Reshaping a helical minibinder against a VOC family protein

A tryptophan on a β-strand is the most distinctive residue of this site on a VOC family protein from Tessaracoccus. The site also takes in several glutamines, a loop glutamate and a helical stretch rich in methionine, leucine and proline.

The target sequence, possibly one domain of the protein: MRLTTTLWFATEAEQAAARYVEVFGGAAPQIHRGPDGSALVVEFTVLGCHFTAMNGARVAPSEAISFQVPCDTQEQIDTFSDALIGEAGEQQACGWLRDQFGISWQILPAELPTLMADPDWGPHVMKELLTMRRIELRRLLAAGHVE

The starting minibinder, 94 residues long: SDDEALARGQAFLNRAQIALSMEARAVVRRELAEGTLDREALIDRYEDLAGEAVDLALEEFPASSPERRERNRRVYEAQMSEYAGFLRRWIERH

In silico complex, binder last:
């Protein structure tokens, strides 16, 4: 049994699906068109997760739902964040961002839970994190070794 | 505007709450497994961090006057106090 996430856009379903596959990799989205040629349903898979994108939404996405992406390197953090934000998105605090289509993401170091759990260094890591928008792995690692 | 500054500060605090919750889960999980959990120390730590988050919100999203800053501070403190109460109960139950 497999969960599929539906993303409901005003008009951007095809563009969003294409961007997410470009950013994270995967097969080209499957586009099911209506009689007028418009994208009715767009199916895609990124990061092992199944999605359906649809148009016609009269509500905006909210940050009550977000996708966490654990990254191994600063290069991944920067590349994914830049590509998702694009021209219209926004970098937010603590590794959060709202992408150019309004979807919320958390672009986080894969090491973050380990750094947070350390009893001697965790509070220092947390204080640094609270001051960041895009996460800087170097600063978190440096905070973890404070004398 | 002052309304935008307040709203942005509250959004910042929402994200801070999620970050604090992520850490609390990781710390409790590890310290329970090791038999080293000190619940009162952990609660004190997160109450302090909640206060620091309020200060950061005020600094990052400044109000237009001292009166508006104080009003925003009270709103932020109420938000984080509610969160700290939730986190305390969660830590006490684990």
């Amino acid at each position: 049994m497999r969960l599929t996430t539906t993303l409901w856009f005003a008009t951007e379903a095809e563009q969003a699906a294409a961007r997410y596959v470009e950013v994270f990799g995967g097969a080209a989205p499957q586009i099911h068109r209506g009689p007028d040629g418009s994208a009715l349903v767009v199916e895609f898979t990124v990061l092992g997760c199944h999605f359906t994108a649809m148009n016609g939404a009269r509500v905006a996405p909210s940050e009550a739902i977000s996708f966490q992406v654990p990254c191994d390197t600063q290069e991944q953090i920067d590349t994914f964040s830049d590509a998702l934000i694009g021209e219209a998105g926004e970098q937010q605090a603590c590794g959060w961002l709202r992408d150019q289509f309004g979807i919320s993401w958390q672009i986080l170091p894969a090491e973050l839970p380990t750094l947070m759990a350390d009893p001697d260094w965790g509070p220092h890591v947390m204080k640094e994190l609270l001051t960041m928008r895009r996460i800087e792995l170097r600063r978190l690692l440096a905070a973890g070794h404070v004398e | 505007s002052d309304d935008e500054a307040l709203a942005r500060g509250q959004a910042f605090l929402n994200r801070a709450q999620i970050a604090l919750s992520m850490e609390a889960r990781a710390v409790v999980r590890r310290e329970l497994a090791e038999g080293t959990l000190d619940r009162e120390a952990l609660i004190d730590r997160y109450e302090d961090l909640a206060g620091e988050a309020v200060d950061l919100a005020l600094e990052e999203f400044p109000a237009s006057s001292p009166e508006r800053r104080e009003r925003n501070r009270r709103v932020y403190e109420a938000q984080m106090s509610e969160y700290a109460g939730f986190l305390r109960r969660w830590i006490e139950r684990h």

All structures and outcomes described here were predicted by computation, and none was measured. The binder's first helix ran from target Glu63 and Trp96 toward target Met116 and Pro119, while its second helix lay along the target from Pro123 to Thr131. Each design was made from the running best and compared with it.

The first design combined Phe12→Tyr/Asn14→Arg in the first helix, and predicted affinity rose sharply. Tyr12 still rested against target Ala93 and added a hydrogen bond to the backbone of target Leu130, which a phenylalanine side chain cannot make. Asn14 had only grazed target Glu63, whereas the longer, positive arginine formed a salt bridge with it. Binder Ala19 lost contact with target Met126. Either new polar interaction could explain the gain, and both swaps were carried forward.

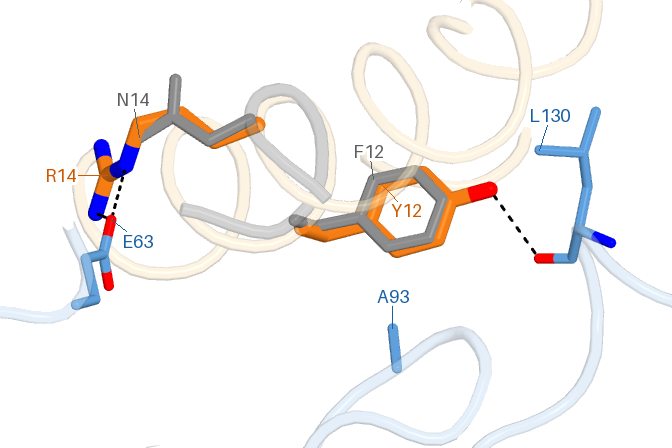
Phe12→Tyr/Asn14→Arg, with old side chains in gray, new ones in orange, and target Glu63, Ala93 and Leu130 in blue. Here and below, any dashes link polar atoms that lie close in one sampled model; the text goes by what most predictions agree on, which may be fewer bonds.

Arg45→Leu, in the second helix, ranked lower. Leucine lay against target Pro123 as arginine had, but binder Leu49 parted from target Leu130. Arginine's length or charge may have suited this position better, and it was retained.

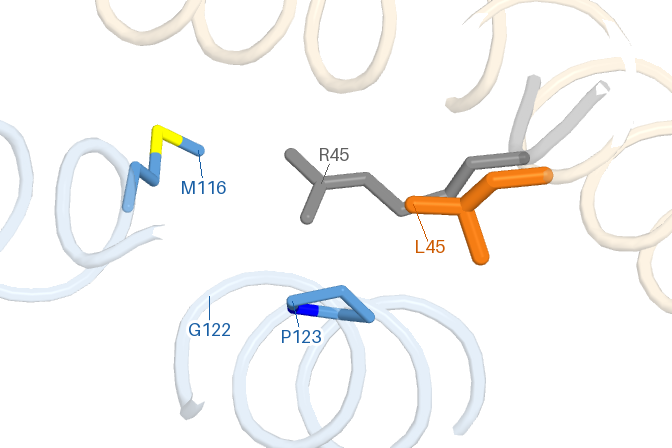
Arg45→Leu beside target Met116, Gly122 and Pro123.

With Ile18→Val in the first helix, the modelled interface improved. Both side chains sat against target Trp96, so valine preserved this nonpolar contact with one carbon fewer. Binder Leu49 again lost target Leu130, which suggests that this loss alone had not caused the previous setback. The contacts did not explain the gain, but Val18 joined the running best.

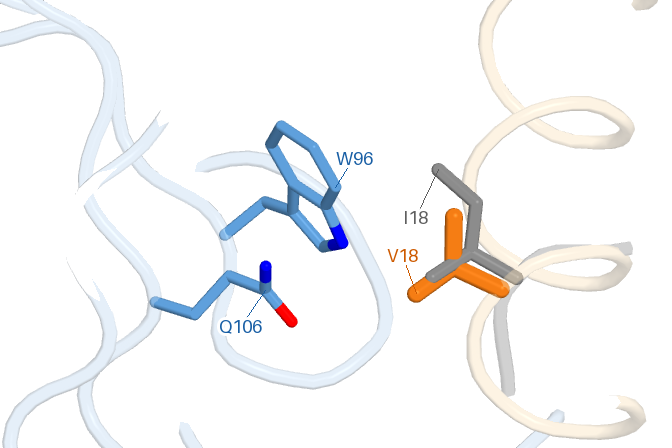
Ile18→Val near target Trp96 and Gln106.

Predicted affinity fell steeply with Arg15→Met, also in the first helix. Arginine had formed a salt bridge with target Glu63 and a hydrogen bond with Gln92 while lying against Ala93, Cys94 and Trp96. Methionine touched Gln92, Ala93 and Trp96 but made neither polar interaction. A long nonpolar chain apparently could not replace the charged tip, and the swap was discarded.

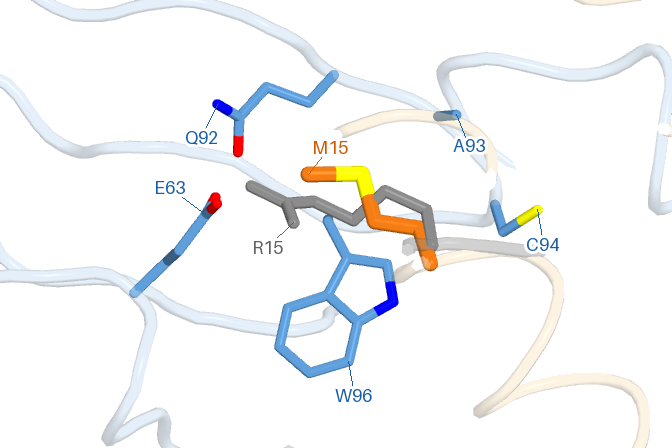
Arg15→Met among target Glu63, Gln92, Ala93, Cys94 and Trp96.

The pair Arg15→Met/Met22→Tyr ranked far lower and was set aside. Met15 touched target Glu63 this time, but again lacked the salt bridge and hydrogen bond. Farther along the helix, Tyr22 exchanged methionine's contacts with target Leu108 and Met116 for packing and a hydrogen bond with Gln68. Binder Leu49 and Glu52 gained packing against target Lys127. Because Arg15→Met was already very costly alone, the tyrosine's effect remained uncertain.

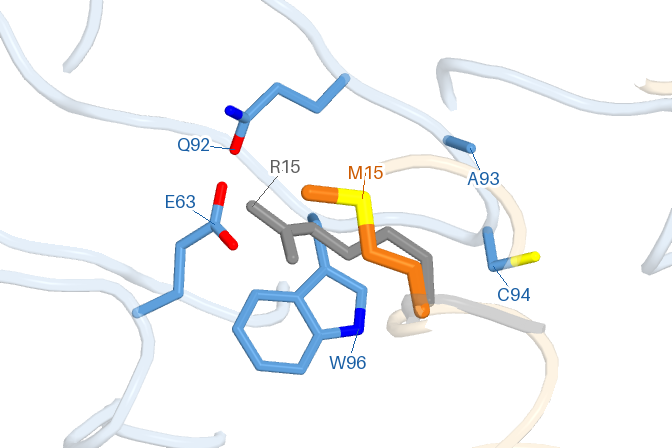
The Arg15→Met swap of this pair, with target Glu63, Gln92, Ala93, Cys94 and Trp96.

After Arg45→Thr, the modelled interface deteriorated. The short threonine scarcely reached target Pro123, although binder Leu49 gained contact with target Lys127. As with leucine, a shorter, uncharged residue seemed a poor substitute, so Arg45 stayed.

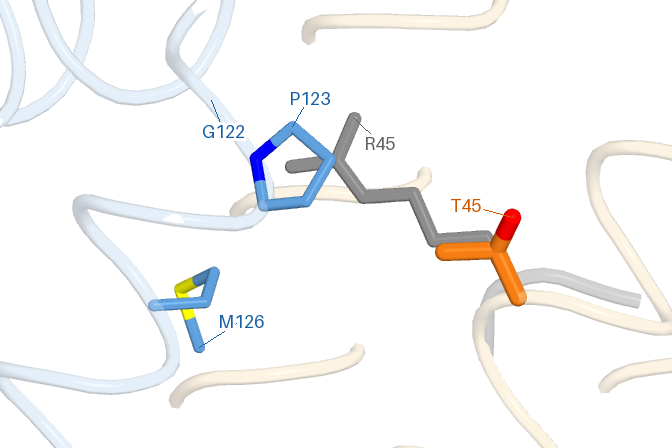
Arg45→Thr near target Gly122, Pro123 and Met126.

Arg15→Glu/Ala16→Ile brought a large fall in predicted affinity. Glu15 touched target Gln92 and Trp96 and hydrogen-bonded to the backbone of Ala93, but it put a negative charge beside Glu63, where a salt bridge had been. Ile16 pressed against target Leu130, which alanine had only brushed. Binder Glu60 gained a salt bridge with target Arg133, while binder Leu49 and Leu56 lost target Met126 and Thr131, respectively. Charge repulsion was a likely cause, though the swaps were not separated. Neither was kept.

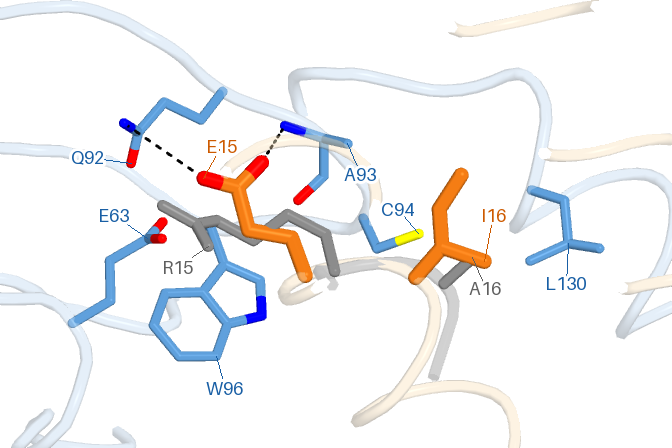
Arg15→Glu/Ala16→Ile with target Glu63, Gln92, Ala93, Trp96 and Leu130.

Glu31→Gln, in the first helix, ranked higher and was carried forward. The swap removed a negative charge, but neither residue made steady contact with the target. Elsewhere, binder Glu52 gained packing against target Lys127, and binder Arg30 lost its hydrogen bond to the backbone of target Ala117. These shifts offered no clear explanation.

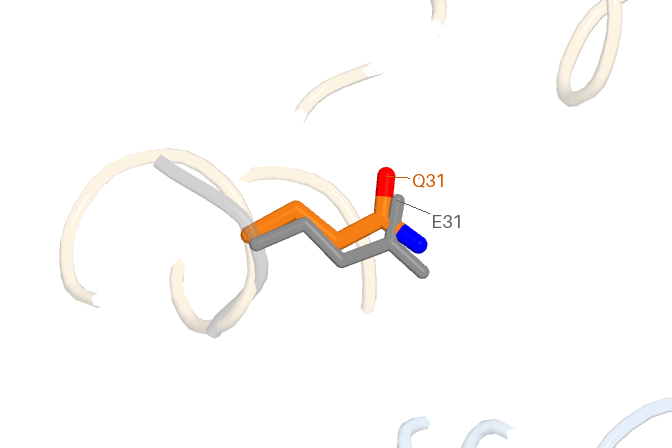
Glu31→Gln, with no target residue near enough to be drawn.

Met22→Phe lowered predicted affinity. Methionine had lain against the nonpolar target residues Leu108 and Met116, whereas the ring met polar Gln68, as tyrosine had. Binder Leu20 gained target Met126, and binder Ala26 lost target Pro113. A rigid aromatic ring probably could not settle where the flexible chain did, and Met22 remained.

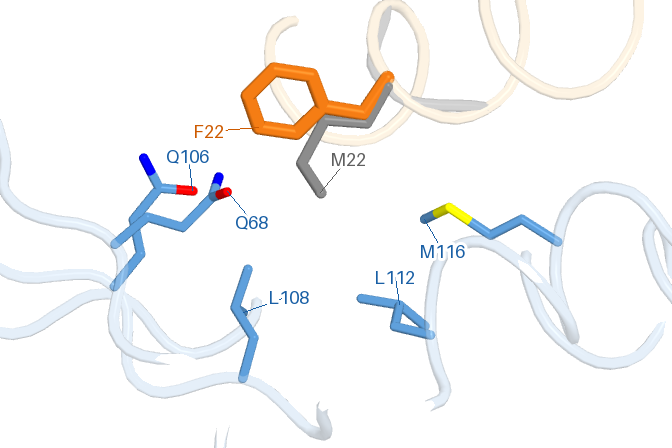
Met22→Phe among target Gln68, Gln106, Leu108, Leu112 and Met116.

The modelled interface improved with Glu23→Tyr in the first helix. Both residues lay against target Met116 and Met126, but an aromatic ring plausibly suited these methionines better than a carboxylate, which is costly to shield from water. Binder Ala19 and Leu20 gained target Cys94 and Met126, respectively, while binder Arg45 lost Pro123. This design became the running best.

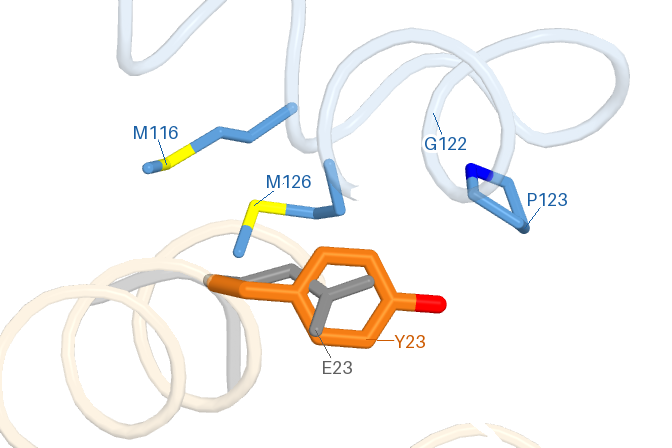
Glu23→Tyr beside target Met116, Gly122, Pro123 and Met126.

Ala26→Pro, a turn farther along, ranked far lower and was dropped. Alanine had fitted against target Pro113, while proline only skimmed Pro113 and Ala117, although binder Tyr23 gained target Gly122 and Pro123. Proline lacks the amide hydrogen needed for helical hydrogen bonding, so it may have distorted the helix that carried most of the interface.

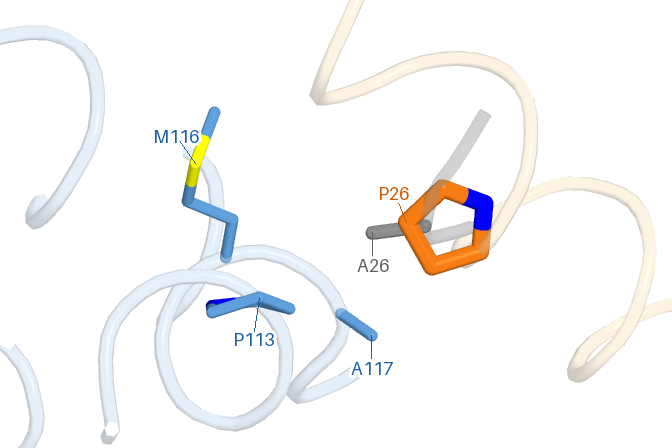
Ala26→Pro near target Pro113, Met116 and Ala117.

Met22→Leu left predicted affinity about the same. Leucine kept contact with target Met116 and lost Leu108. Set beside the phenylalanine result, this suggested that an aliphatic chain reaching Met116 was sufficient. The running best kept methionine.

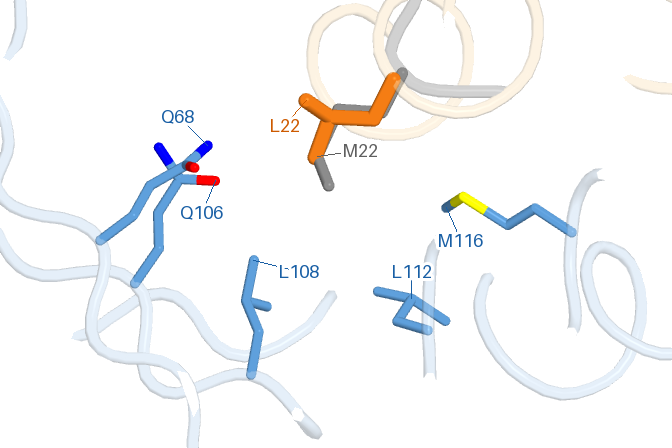
Met22→Leu among target Gln68, Gln106, Leu108, Leu112 and Met116.

His94→Gln, at the binder's C-terminus, ranked about level and was not adopted. Neither residue had any lasting contact with the target, consistent with a loop position outside the interface.

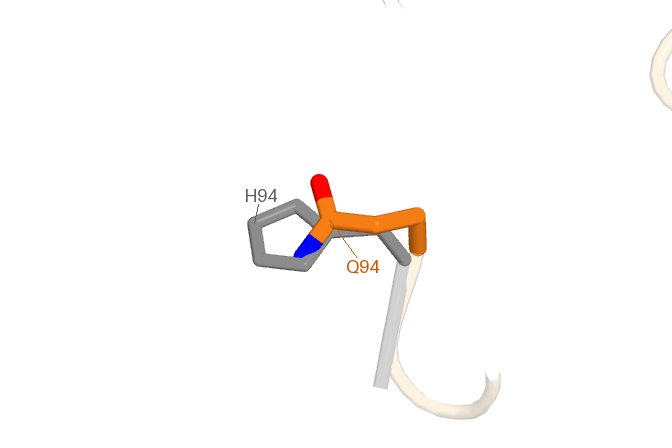
His94→Gln, with no target residue close enough to show.

With Leu56→Phe in the second helix, the modelled interface was neither better nor worse. Leucine had touched target Leu130 and Thr131, while phenylalanine touched only Thr131. The larger side chain found no new partner, and Leu56 stayed.

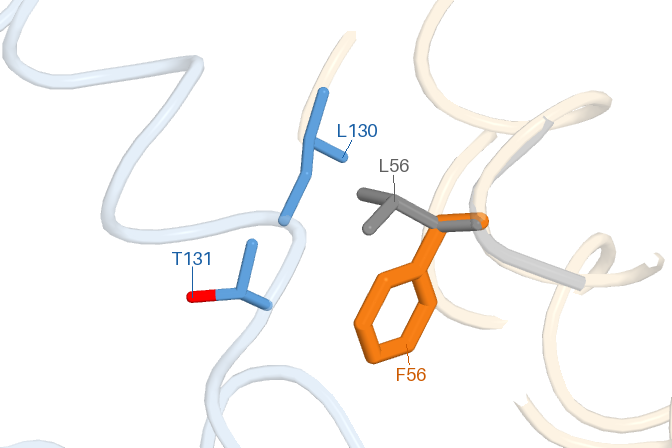
Leu56→Phe beside target Leu130 and Thr131.

Predicted affinity held steady with Ala26→Met, which was not carried forward. Methionine met target Pro113 as alanine had, while binder Met22 lost target Leu108. The position evidently had room for a larger residue, supporting the idea that proline's difficulty lay in the backbone.

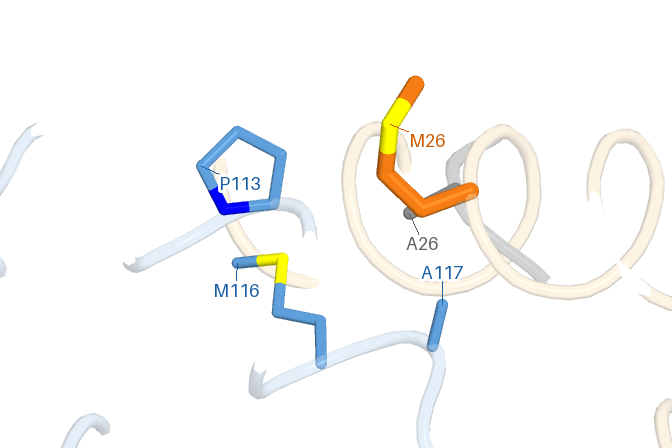
Ala26→Met near target Pro113, Met116 and Ala117.

Val18→Phe ranked about the same as the running best, so valine remained. The ring kept contact with target Trp96 and also reached Gln106, without evident benefit. Since valine had outranked isoleucine yet matched phenylalanine, size alone could not explain the preferences here.

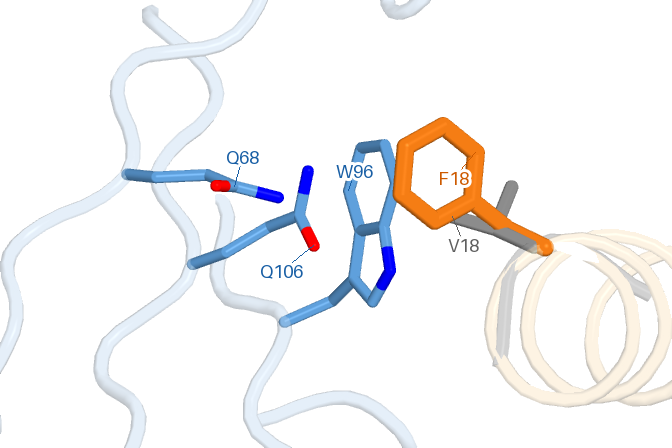
Val18→Phe with target Gln68, Trp96 and Gln106.

The modelled interface deteriorated with Ala16→Arg. Alanine had made only glancing contact with target Cys94 and Leu130, whereas arginine lay against Leu130 and hydrogen-bonded to its backbone. Binder Tyr12 lost its own bond to that backbone, and binder Leu20 lost target Met126. New packing of Tyr12 against target Arg133 and of binder Arg15 against target Glu63 did not compensate. Arginine may have competed with the tyrosine for the same partner, and the swap was rejected.

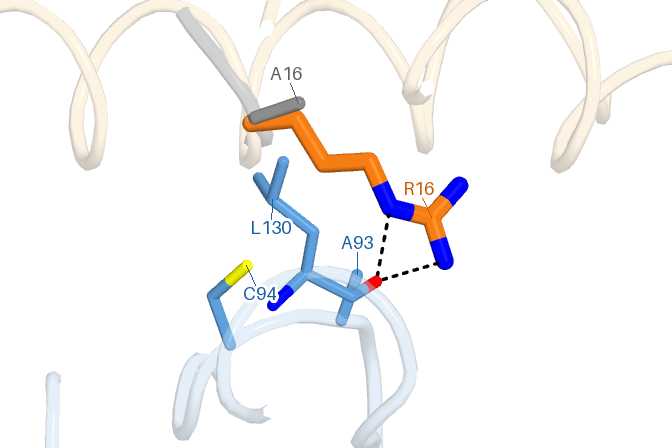
Ala16→Arg near target Ala93, Cys94 and Leu130.

Asp48→Gln, in the second helix, made little difference to predicted affinity and was not kept. Aspartate had only just reached target Lys127, and glutamine had no steady partner. Binder Leu49 also lost contact with that lysine, apparently at little cost.

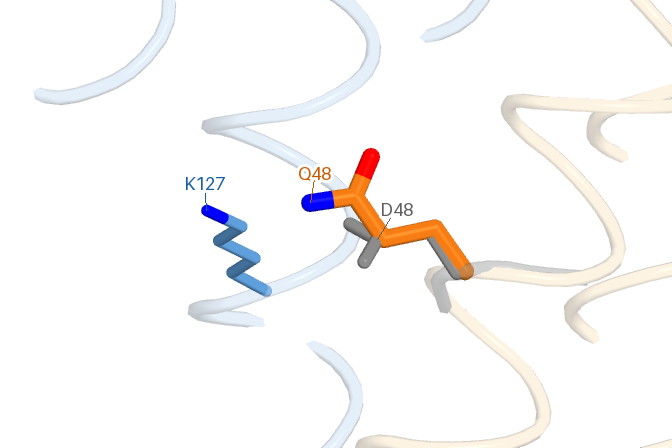
Asp48→Gln beside target Lys127.

The best design overall carried Phe12→Tyr/Asn14→Arg/Ile18→Val/Glu23→Tyr/Glu31→Gln. It ranked far higher than the start, and its interface was predicted with confidence.

Its sequence: SDDEALARGQAYLRRAQVALSMYARAVVRRQLAEGTLDREALIDRYEDLAGEAVDLALEEFPASSPERRERNRRVYEAQMSEYAGFLRRWIERH

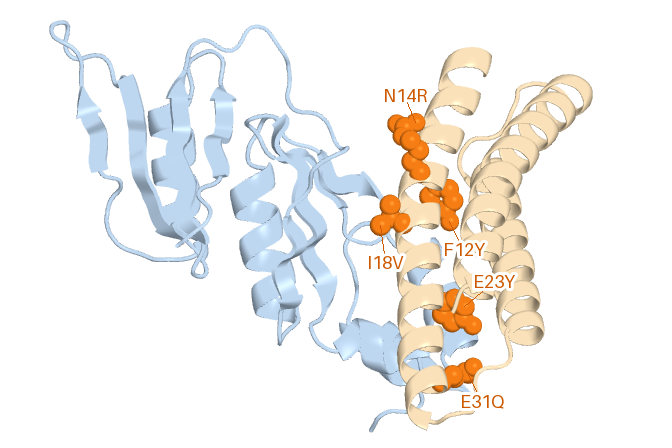
The whole final complex, with the target in pale blue, the binder in pale orange and the side chains changed from the start as orange spheres.

Against this target, the predictions favored a first helix with positive charge near target Glu63. The clearest requirement was binder Arg15, which bridged to that glutamate, hydrogen-bonded to Gln92 and lay against Trp96. Binder Tyr12 and Arg14 were favored as a pair, reaching the target's Leu130 backbone and Glu63, respectively. Farther along, the preference turned largely nonpolar: valine or phenylalanine at position 18 against target Trp96, methionine or leucine at 22 against Met116, tyrosine at 23 against Met116 and Met126, and alanine or methionine at 26 against Pro113. Away from the interface, glutamine was preferred to glutamate at 31, for unclear reasons.

On the second helix, binder Leu49 and Leu56 covered the target's helical surface around Leu130, and binder Glu52 paired with target Lys127. The predictions argued against removing or reversing the charge at binder position 15, placing arginine at 16, phenylalanine at 22 or proline at 26, and shortening Arg45 to leucine or threonine.